The target is a bacterial 1,4-dihydroxy-2-naphthoyl-CoA hydrolase.

Target sequence: MFRFEQPILFKHCDPAGIVFYPRYFEMMNDCVEAFFDKGVEWPFKDIHKVGAVPTAEIRTRFIAPSKLGDLLVLGLNVTKVGRTSCGIAISAQCDGEVRFQTELTIVNVDNSGKPEPWPEQVKQRFLDQSALA

Starting minibinder sequence: DDDDDDVDVDIVVYKKNGRLIIEITLSGLGIFRVILEFDNAPNERESVFLFLRFLERRFRKDFRVKIRYKDDDD

A model of the two together, with the target as the first chain:
């Protein structure tokens, strides 16, 4: 499981200090970017020289609100490794309480947006990060 | 001239088992599907508006939007 800590900052919140829910998608993106940098060892800066890894599908369940000053811990697991796609689950918790759960699918594409196979080393890193214990 | 770079956004909004469900499909940048589910259902129209505003700021584009609100499932 890849872990990503996100302190809740003022910029994430409405005037009442409650997280404005679309900001969670920015946190999810940052978590996935950090996973590629540290877990996969193929950072976005290198990917974007030759293509991209867009999100094809995302399903998010918002379970409980977060507020200014909370520390969210996002737990990321790889749930499926396809030829050109990867399934990812993220669960966000604060003090053991689940705040949101998401499942997303990313696709490896070239500069023309055409799906292409993952580099073999990347595929192996996904498998190393699958939801095994 | 053409409409080739426009992004179409189709939104279906409904409630199921006390949860608000918003299903979003974006066309024109490849198929992109988003499903939002809220345990503590906020105002439906506000939730849709906030997501569309987020998309517009993120992609810096005007979207062609179609929204369908379905009746609650009882």
């Amino acid at each position: 499981m890849f872990r990503f800590e996100q302190p809740i900052l003022f910029k994430h919140c409405d005037p009442a200090g409650i997280v404005f829910y679309p900001r969670y998608f920015e946190m999810m993106n940052d978590c996935v970017e950090a996973f590629f940098d540290k877990g996969v060892e193929w950072p976005f800066k290198d990917i974007h020289k030759v293509g991209a890894v867009p999100t094809a599908e995302i399903r998010t369940r918002f379970i409980a609100p977060s507020k200014l000053g909370d520390l969210l811990v996002l737990g990321l697991n790889v749930t499926k490794v396809g030829r050109t796609s990867c399934g990812i689950a993220i669960s966000a918790q604060c003090d053991g309480e689940v705040r949101f759960q998401t499942e997303l699918t990313i696709v490896n594409v070239d500069n023309s947006g055409k799906p292409e196979p993952w580099p073999e080393q990347v595929k192996q890193r996904f498998l190393d990060q699958s939801a095994l214990a | 001239d053409d409409d080739d770079d426009d992004v179409d956004v189709d939104i279906v909004v409904y409630k199921k088992n006390g949860r608000l469900i918003i299903e979003i499909t974006l066309s024109g940048l490849g198929i992109f599907r988003v499903i939002l589910e809220f345990d503590n259902a906020p105002n439906e129209r506000e939730s849709v508006f906030l997501f569309l505003r987020f998309l517009e700021r993120r992609f810096r584009k005007d979207f062609r939007v179609k929204i369908r609100y379905k009746d609650d499932d009882d």

All structures and binding outcomes here come from computation, and none has been measured.

What happens if the starting binder's Arg33 changes to Pro, Leu36 to Tyr and Phe51 to Thr?

Prediction: Computed binding goes down. Arg33 lies in the binder's third strand, forming backbone hydrogen bonds with the target's Ala56 and Ile58 and a salt bridge with its Glu57. Proline, lacking both an amide hydrogen and a charge, loses these. The pose shifts, Tyr36 leaves the target's Tyr21, Phe25 and Phe62 for Ile58, and Thr51 trades nonpolar contacts for a hydrogen bond to Tyr21. Disrupted strand pairing is a likely cause. The starting design remains the reference, the best so far.

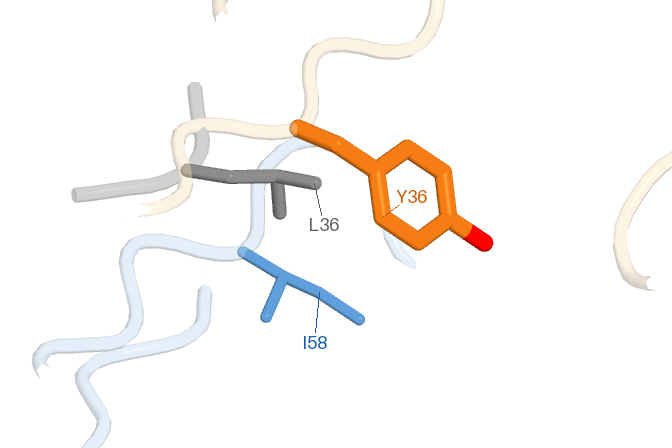
Leu36 to Tyr beside target Ile58, with the old binder laid onto the new pose, the old side chain gray, the new one orange and target residues blue. In every panel, a dashed line is a polar contact in that particular model; some don't hold up in repeat predictions, and the text doesn't count them.

What about Ile31 to Thr and Phe32 to Leu, early in that binder strand?

Prediction: Computed binding goes up. Thr31, like the isoleucine, only grazes the target. Phe32 rested against the target's Thr55 and Ala56, and the smaller leucine keeps Thr55. An aromatic ring seems unnecessary here, though the contacts do not explain the gain. This variant becomes the reference.

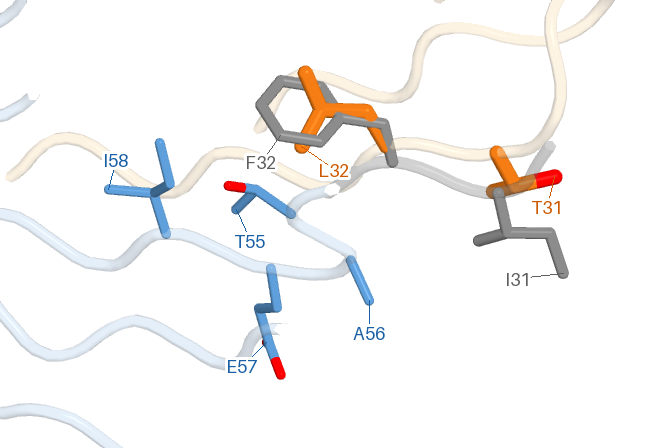
Phe32 to Leu and Ile31 to Thr near target residues Thr55 to Ile58.

How does the binder fare with Glu37 to Ile, Asn40 to Tyr and Ser47 to Thr?

Prediction: Computed binding stays about level. Ile37 gives up a salt bridge with the target's Arg59 but keeps the backbone bonds to Thr60 and Phe62. Tyr40, in a loop, spreads over target residues Phe62 to Pro65, which asparagine hardly reached, and Thr47, in the helix, adds contact with the target's Tyr21. The extra contact brings no net benefit, and the reference stands.

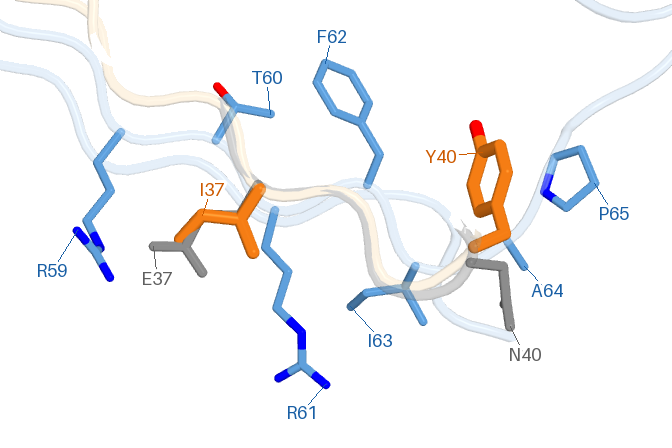
Glu37 to Ile and Asn40 to Tyr along target residues Arg59 to Pro65.

Suppose the binder takes Ile35 to Thr, Leu36 to Met and Phe54 to Met?

Prediction: This lowers computed binding. Strand positions 35 and 36 keep their partners. On the binder's helix, Phe54 lay against the target's Pro22 and Glu26, while methionine reaches only Pro22. The salt bridge from binder Glu37 to target Arg59 also disappears. A flexible chain may cover the target's helix less well than a flat ring.

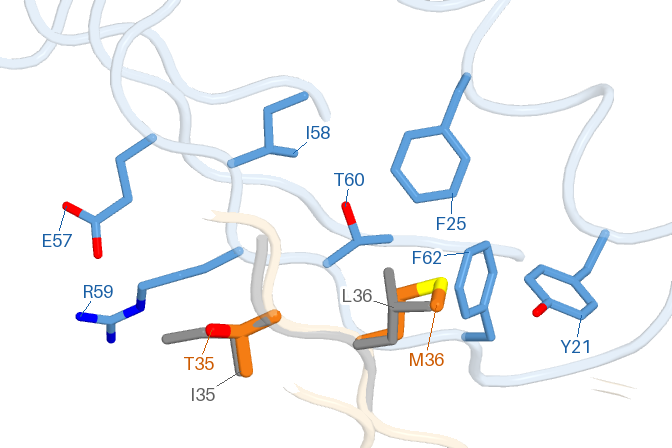
Leu36 to Met and Ile35 to Thr with target Tyr21, Phe25, Ile58, Arg59 and Phe62.

What follows from Glu37 to Phe, Asp39 to Glu and Leu50 to His in the binder?

Prediction: Computed binding drops sharply. The complex cannot be placed reliably, so the new contacts are unknown. In the reference, Glu37 and Asp39 pair with the target's Arg59 and Arg61, and Leu50 leans on its Phe20 and Tyr21. Any of the replacements could be responsible.

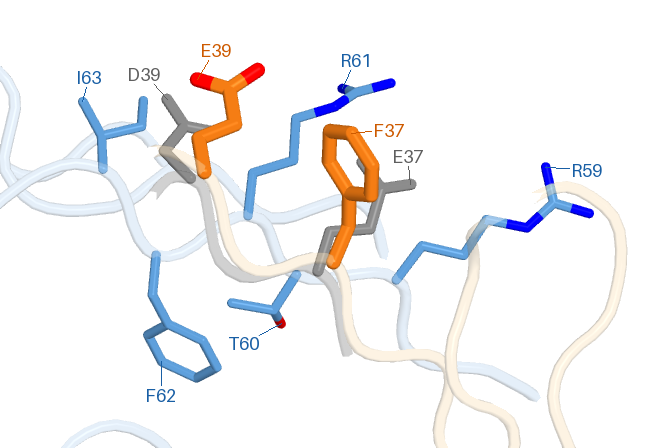
Glu37 to Phe and Asp39 to Glu with target residues Arg59 to Ile63.

And if the binder's strand receives Arg33 to Glu, Val34 to Phe and Glu37 to Gln?

Prediction: Again computed binding goes far down, with no trustworthy arrangement of the two chains. Glu33 would put a negative charge beside the target's Glu57, where arginine made a salt bridge, so repulsion is plausible. Phe34 also adds bulk near the target's Ile58, and Gln37 removes the charge facing its Arg59.

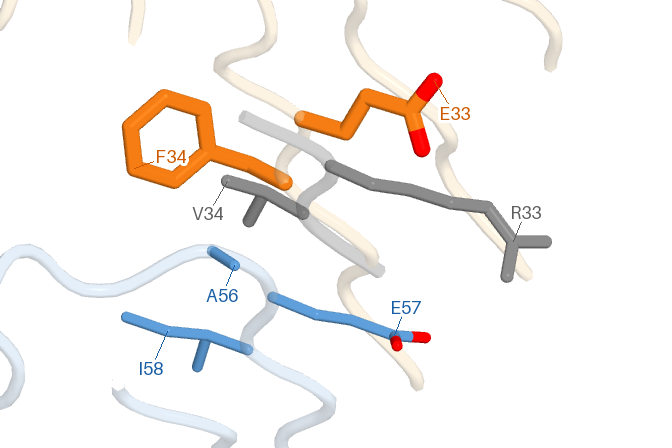
Arg33 to Glu and Val34 to Phe with target Ala56, Glu57 and Ile58.

What comes of the binder replacements Phe38 to Ile, Asp39 to Phe and Ser47 to Trp?

Prediction: A large fall in computed binding. Phe38 sat against the target's Tyr21 and Phe62, whereas isoleucine just brushes Phe62. Phe39 keeps the backbone bond to Phe62 but cannot form aspartate's salt bridge with target Arg61, which now pairs with binder Glu37. Trp47 touches the target's Phe20 and Tyr21 but loses the hydrogen bond to Tyr21. Added bulk seems a poor substitute for these specific interactions.

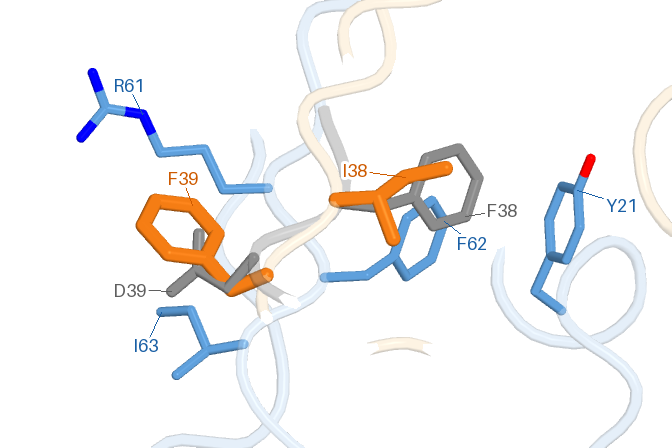
Asp39 to Phe and Phe38 to Ile with target Tyr21, Arg61, Phe62 and Ile63.

What if two charged binder residues turn nonpolar, Arg33 to Leu and Glu37 to Met?

Prediction: Computed binding goes down. Both keep their backbone bonds, but the salt bridges to the target's Glu57 and Arg59 are gone. Since an earlier variant lost the Arg59 bridge and held level, Arg33 is the likelier source of the cost.

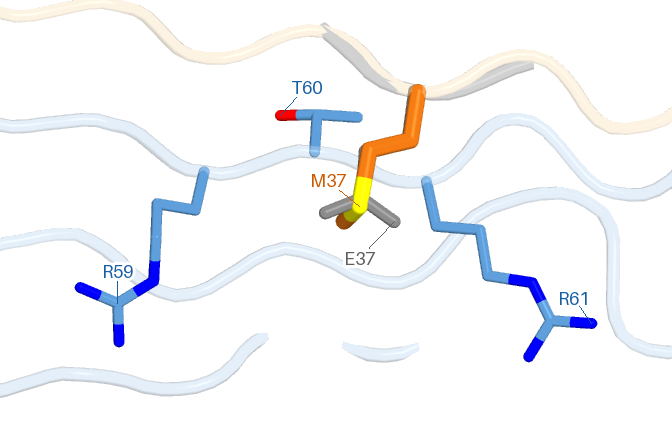
Glu37 to Met with target Arg59, Thr60 and Arg61.

Where do Ile35 to Thr, Leu50 to Asp and Phe51 to Ile take the binder?

Prediction: They raise computed binding. Thr35, branched like isoleucine and well suited to a strand, keeps the backbone bonds to the target's Ile58 and Thr60. Asp50 retains the target's Phe20 but lets go of Tyr21. Phe51 touched only Tyr21 in the reference, while Ile51 nestles among the target's Tyr21, Pro22 and Phe25. That fit may explain the gain, although no variant tests it alone. All three replacements enter the reference.

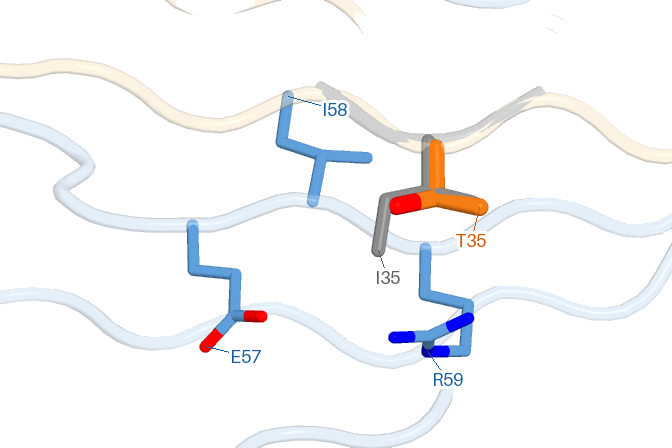
Ile35 to Thr with target Glu57, Ile58 and Arg59.

What do Val34 to Ile, Glu37 to Ile and Asp71 to Pro do for this binder?

Prediction: Computed binding goes up. Glu37 has no salt bridge to lose in this reference. Ile37 keeps its backbone bonds and lies against the target's Arg59 as well as Arg61, probably using the nonpolar stems of those arginines. Ile34 still only skims the target's Ile58, and position 71 makes no lasting contact. Ile37 is the most visible candidate for the gain, and all three are carried forward.

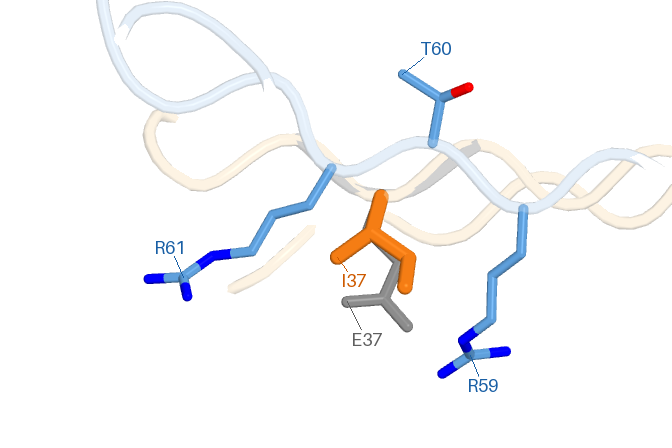
Glu37 to Ile with target Arg59, Thr60 and Arg61.

How about Val9 to Ala, Asn40 to Tyr and Ser47 to Thr on the updated binder?

Prediction: Here computed binding declines. Tyr40 again covers target residues Phe62 to Pro65 and Thr47 adds contact with Tyr21, but the binder's Leu36 loses that same tyrosine. Position 9 is away from the interface, where a smaller side chain could still loosen the binder's fold. The cause is uncertain.

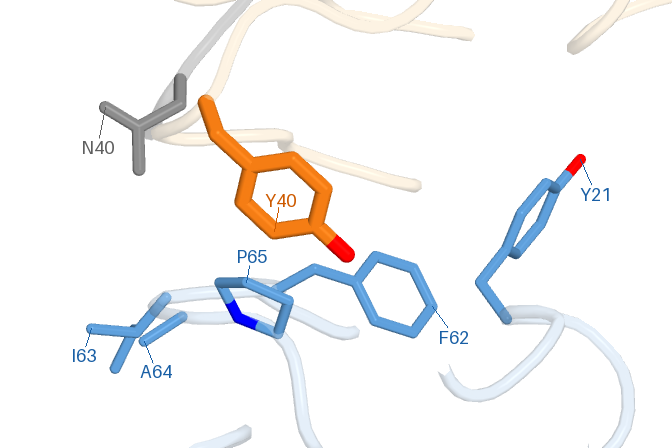
Asn40 to Tyr with target Tyr21 and residues Phe62 to Pro65.

What is the effect of Ala41 to Pro, Ser47 to Thr and Phe54 to Tyr in the binder?

Prediction: Computed binding goes down. Pro41 stays clear of the target, and Thr47 again leans on its Tyr21. The reference's Phe54 spans the target's Pro22, Phe25 and Glu26, but tyrosine keeps only Phe25. The binder's Leu36 also loses Tyr21, and Ile51 loses Phe25, suggesting a looser fit against the target's helix.

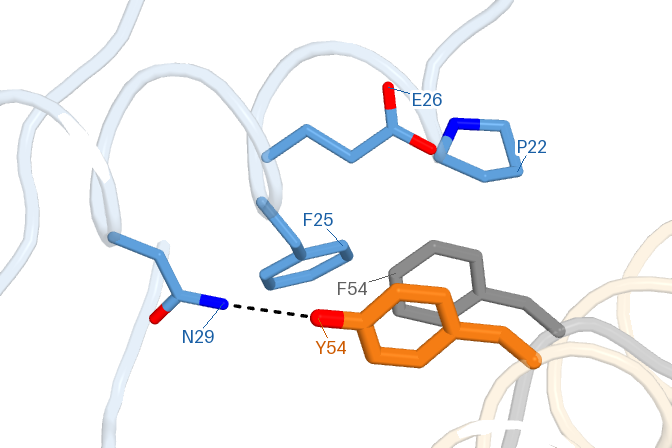
Phe54 to Tyr with target Pro22, Phe25, Glu26 and Asn29.

What if the binder's Phe54 to Tyr comes with Asn40 to Tyr and Lys70 to Gly?

Prediction: The result is lower computed binding. This time Tyr54 keeps all of phenylalanine's partners, Tyr40 adds its contacts with target residues Phe62 to Pro65, and position 70 stays off the interface. The contacts offer no explanation for the decline.

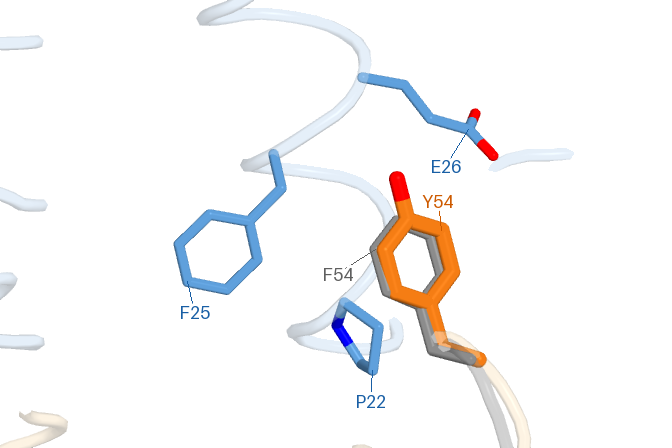
Phe54 to Tyr with target Pro22, Phe25 and Glu26.

How does the binder respond to Arg33 to Trp, Ile37 to Glu and Phe54 to Ile?

Prediction: Computed binding falls steeply. Trp33 touches the target's Glu57 but offers no charge to pair with it. Glu37 loses contact with the target's Arg59 and forms no salt bridge. Ile54 sits by the target's Phe20 and Pro22, leaving Phe25 and Glu26. The backbone bonds survive, so strand pairing alone appears insufficient.

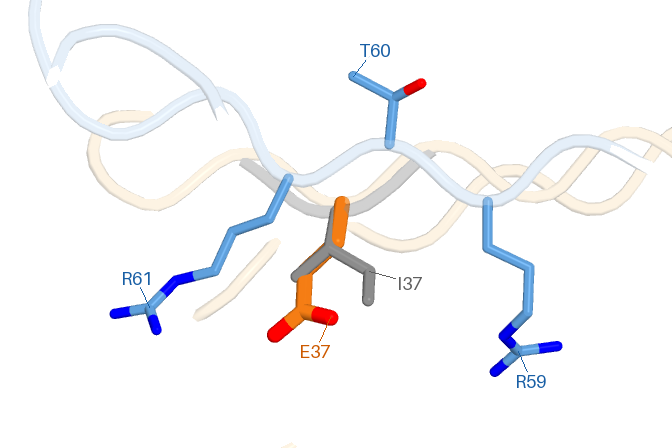
Ile37 to Glu with target Arg59, Thr60 and Arg61.

What about Phe38 to Tyr, Ile51 to Val and Arg58 to Leu in the binder?

Prediction: Computed binding goes down a long way. Tyr38 keeps the target's Tyr21 and Phe62, and Leu58 gives up only a faint touch on its Asn29. Val51, however, one carbon smaller than isoleucine, has no steady hold on Tyr21, Pro22 or Phe25. The binder's Ser47 and Leu36 also lose Tyr21. An underfilled site at 51 is a reasonable suspect, though the other replacements may contribute.

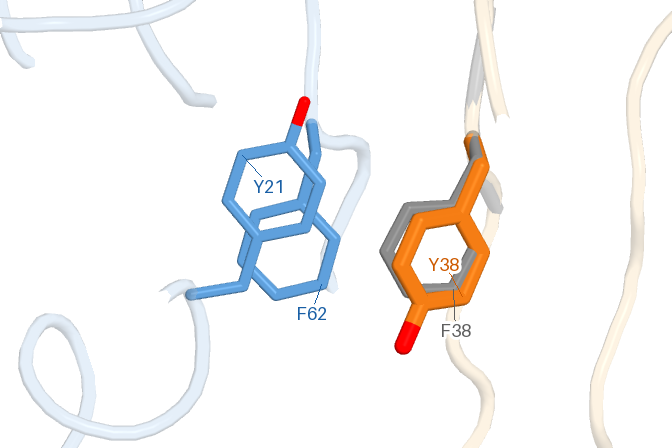
Phe38 to Tyr with target Tyr21 and Phe62.

What happens with just Ser47 to Thr and Phe54 to Tyr on the binder's helix?

Prediction: The pair reduces computed binding. Tyr54 gains a hydrogen bond to the target's Glu26 but loses Phe25, and Thr47 loses the bond to Tyr21. The binder's Leu36, Ile37 and Ile51 each shed contact too. The similar decline with Pro41 present therefore need not be due to the proline.

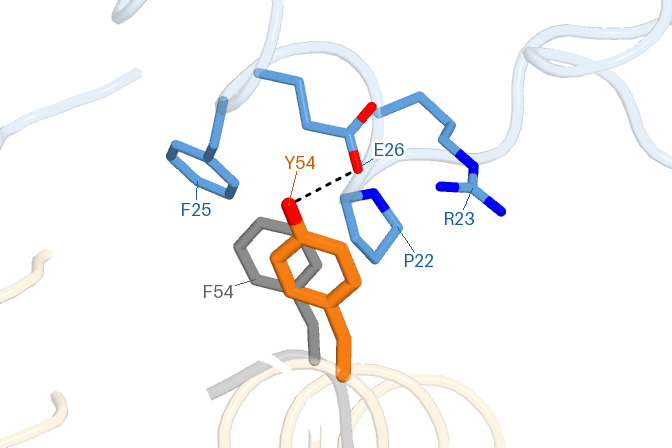
Phe54 to Tyr with target Pro22, Arg23, Phe25 and Glu26.

Suppose the binder carries Arg33 to Leu, Thr35 to Arg and Phe54 to Leu?

Prediction: Computed binding goes down heavily. Leu33 forfeits the salt bridge with the target's Glu57, and Leu54 reaches only its Pro22. Arg35 keeps the backbone bonds but brings positive charge next to the target's Arg59, which binder Ile37 no longer touches. Poorer charge matching and thinner helix contact probably add up.

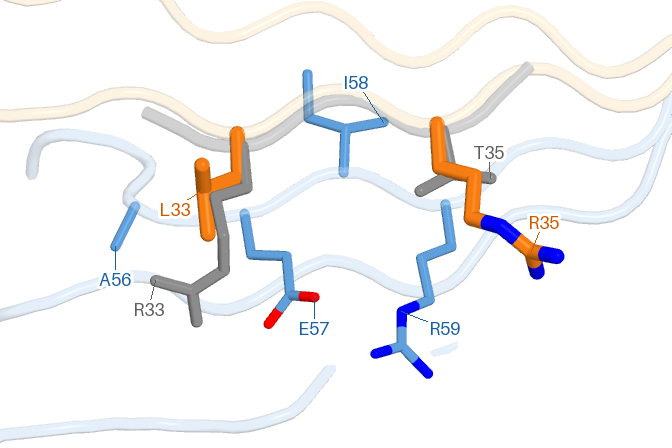
Arg33 to Leu and Thr35 to Arg along target residues Ala56 to Arg59.

And what of Asn43 to Glu, in a binder loop, with Glu46 to Gln, in its helix?

Prediction: Computed binding is essentially unchanged. Neither position holds a contact with the target before or after, which may be why these polar exchanges are tolerated. The reference stays.

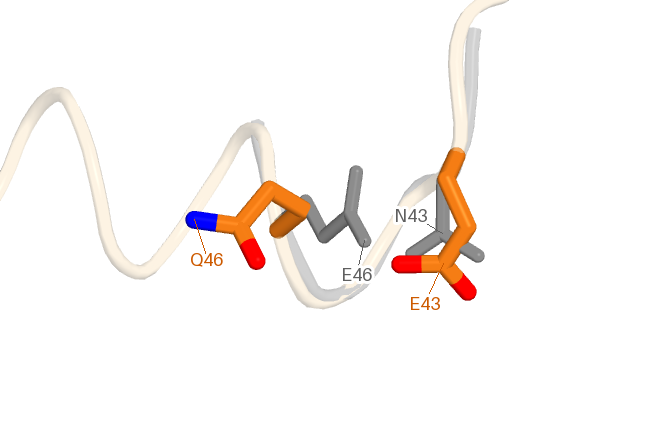
Asn43 to Glu and Glu46 to Gln, with no target residue near enough to draw.

The best design overall is the reference formed by adding Ile34, Ile37 and Pro71 to the earlier Thr31, Leu32, Thr35, Asp50 and Ile51. Its computed binding is far above that of the start, and its interface is modelled with confidence.

Final sequence: DDDDDDVDVDIVVYKKNGRLIIEITLSGLGTLRITLIFDNAPNERESVFDILRFLERRFRKDFRVKIRYKPDDD

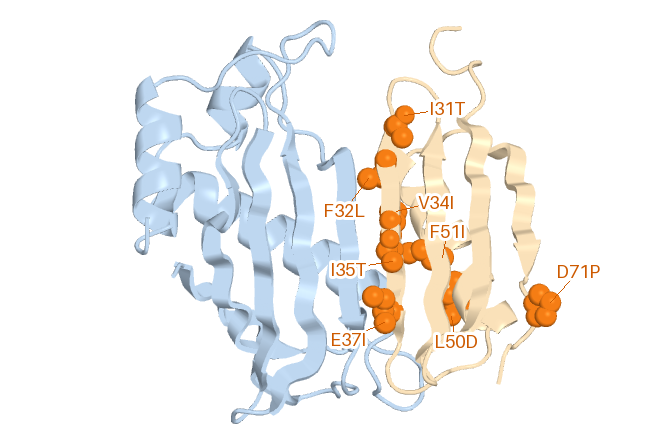
The final complex, with the target pale blue, the binder pale orange and side chains that differ from the start as orange spheres.

What does this target want from a binder? The predictions favor a strand whose backbone pairs with the target's Ala56 to Phe62 through binder positions 33, 35, 37 and 39. Along it, they favor Arg33 opposite the target's Glu57, Asp39 opposite its Arg61, and branched, uncharged Thr35 and Ile37 beside its arginines. Against the target's Tyr21, Pro22, Phe25 and Phe62, they favor a nonpolar cluster of the binder's Leu36, Phe38, Ile51 and Phe54, with a small Ser47 hydrogen-bonding to Tyr21.

The predictions disfavor proline in the paired strand, loss of the positive charge at 33, a side chain smaller than isoleucine at 51 and every replacement tried for Phe54. Extra bulk at 40 or 47 never comes with a computed gain. Because the replacements always come in groups, each of these preferences is an inference from the pattern across variants.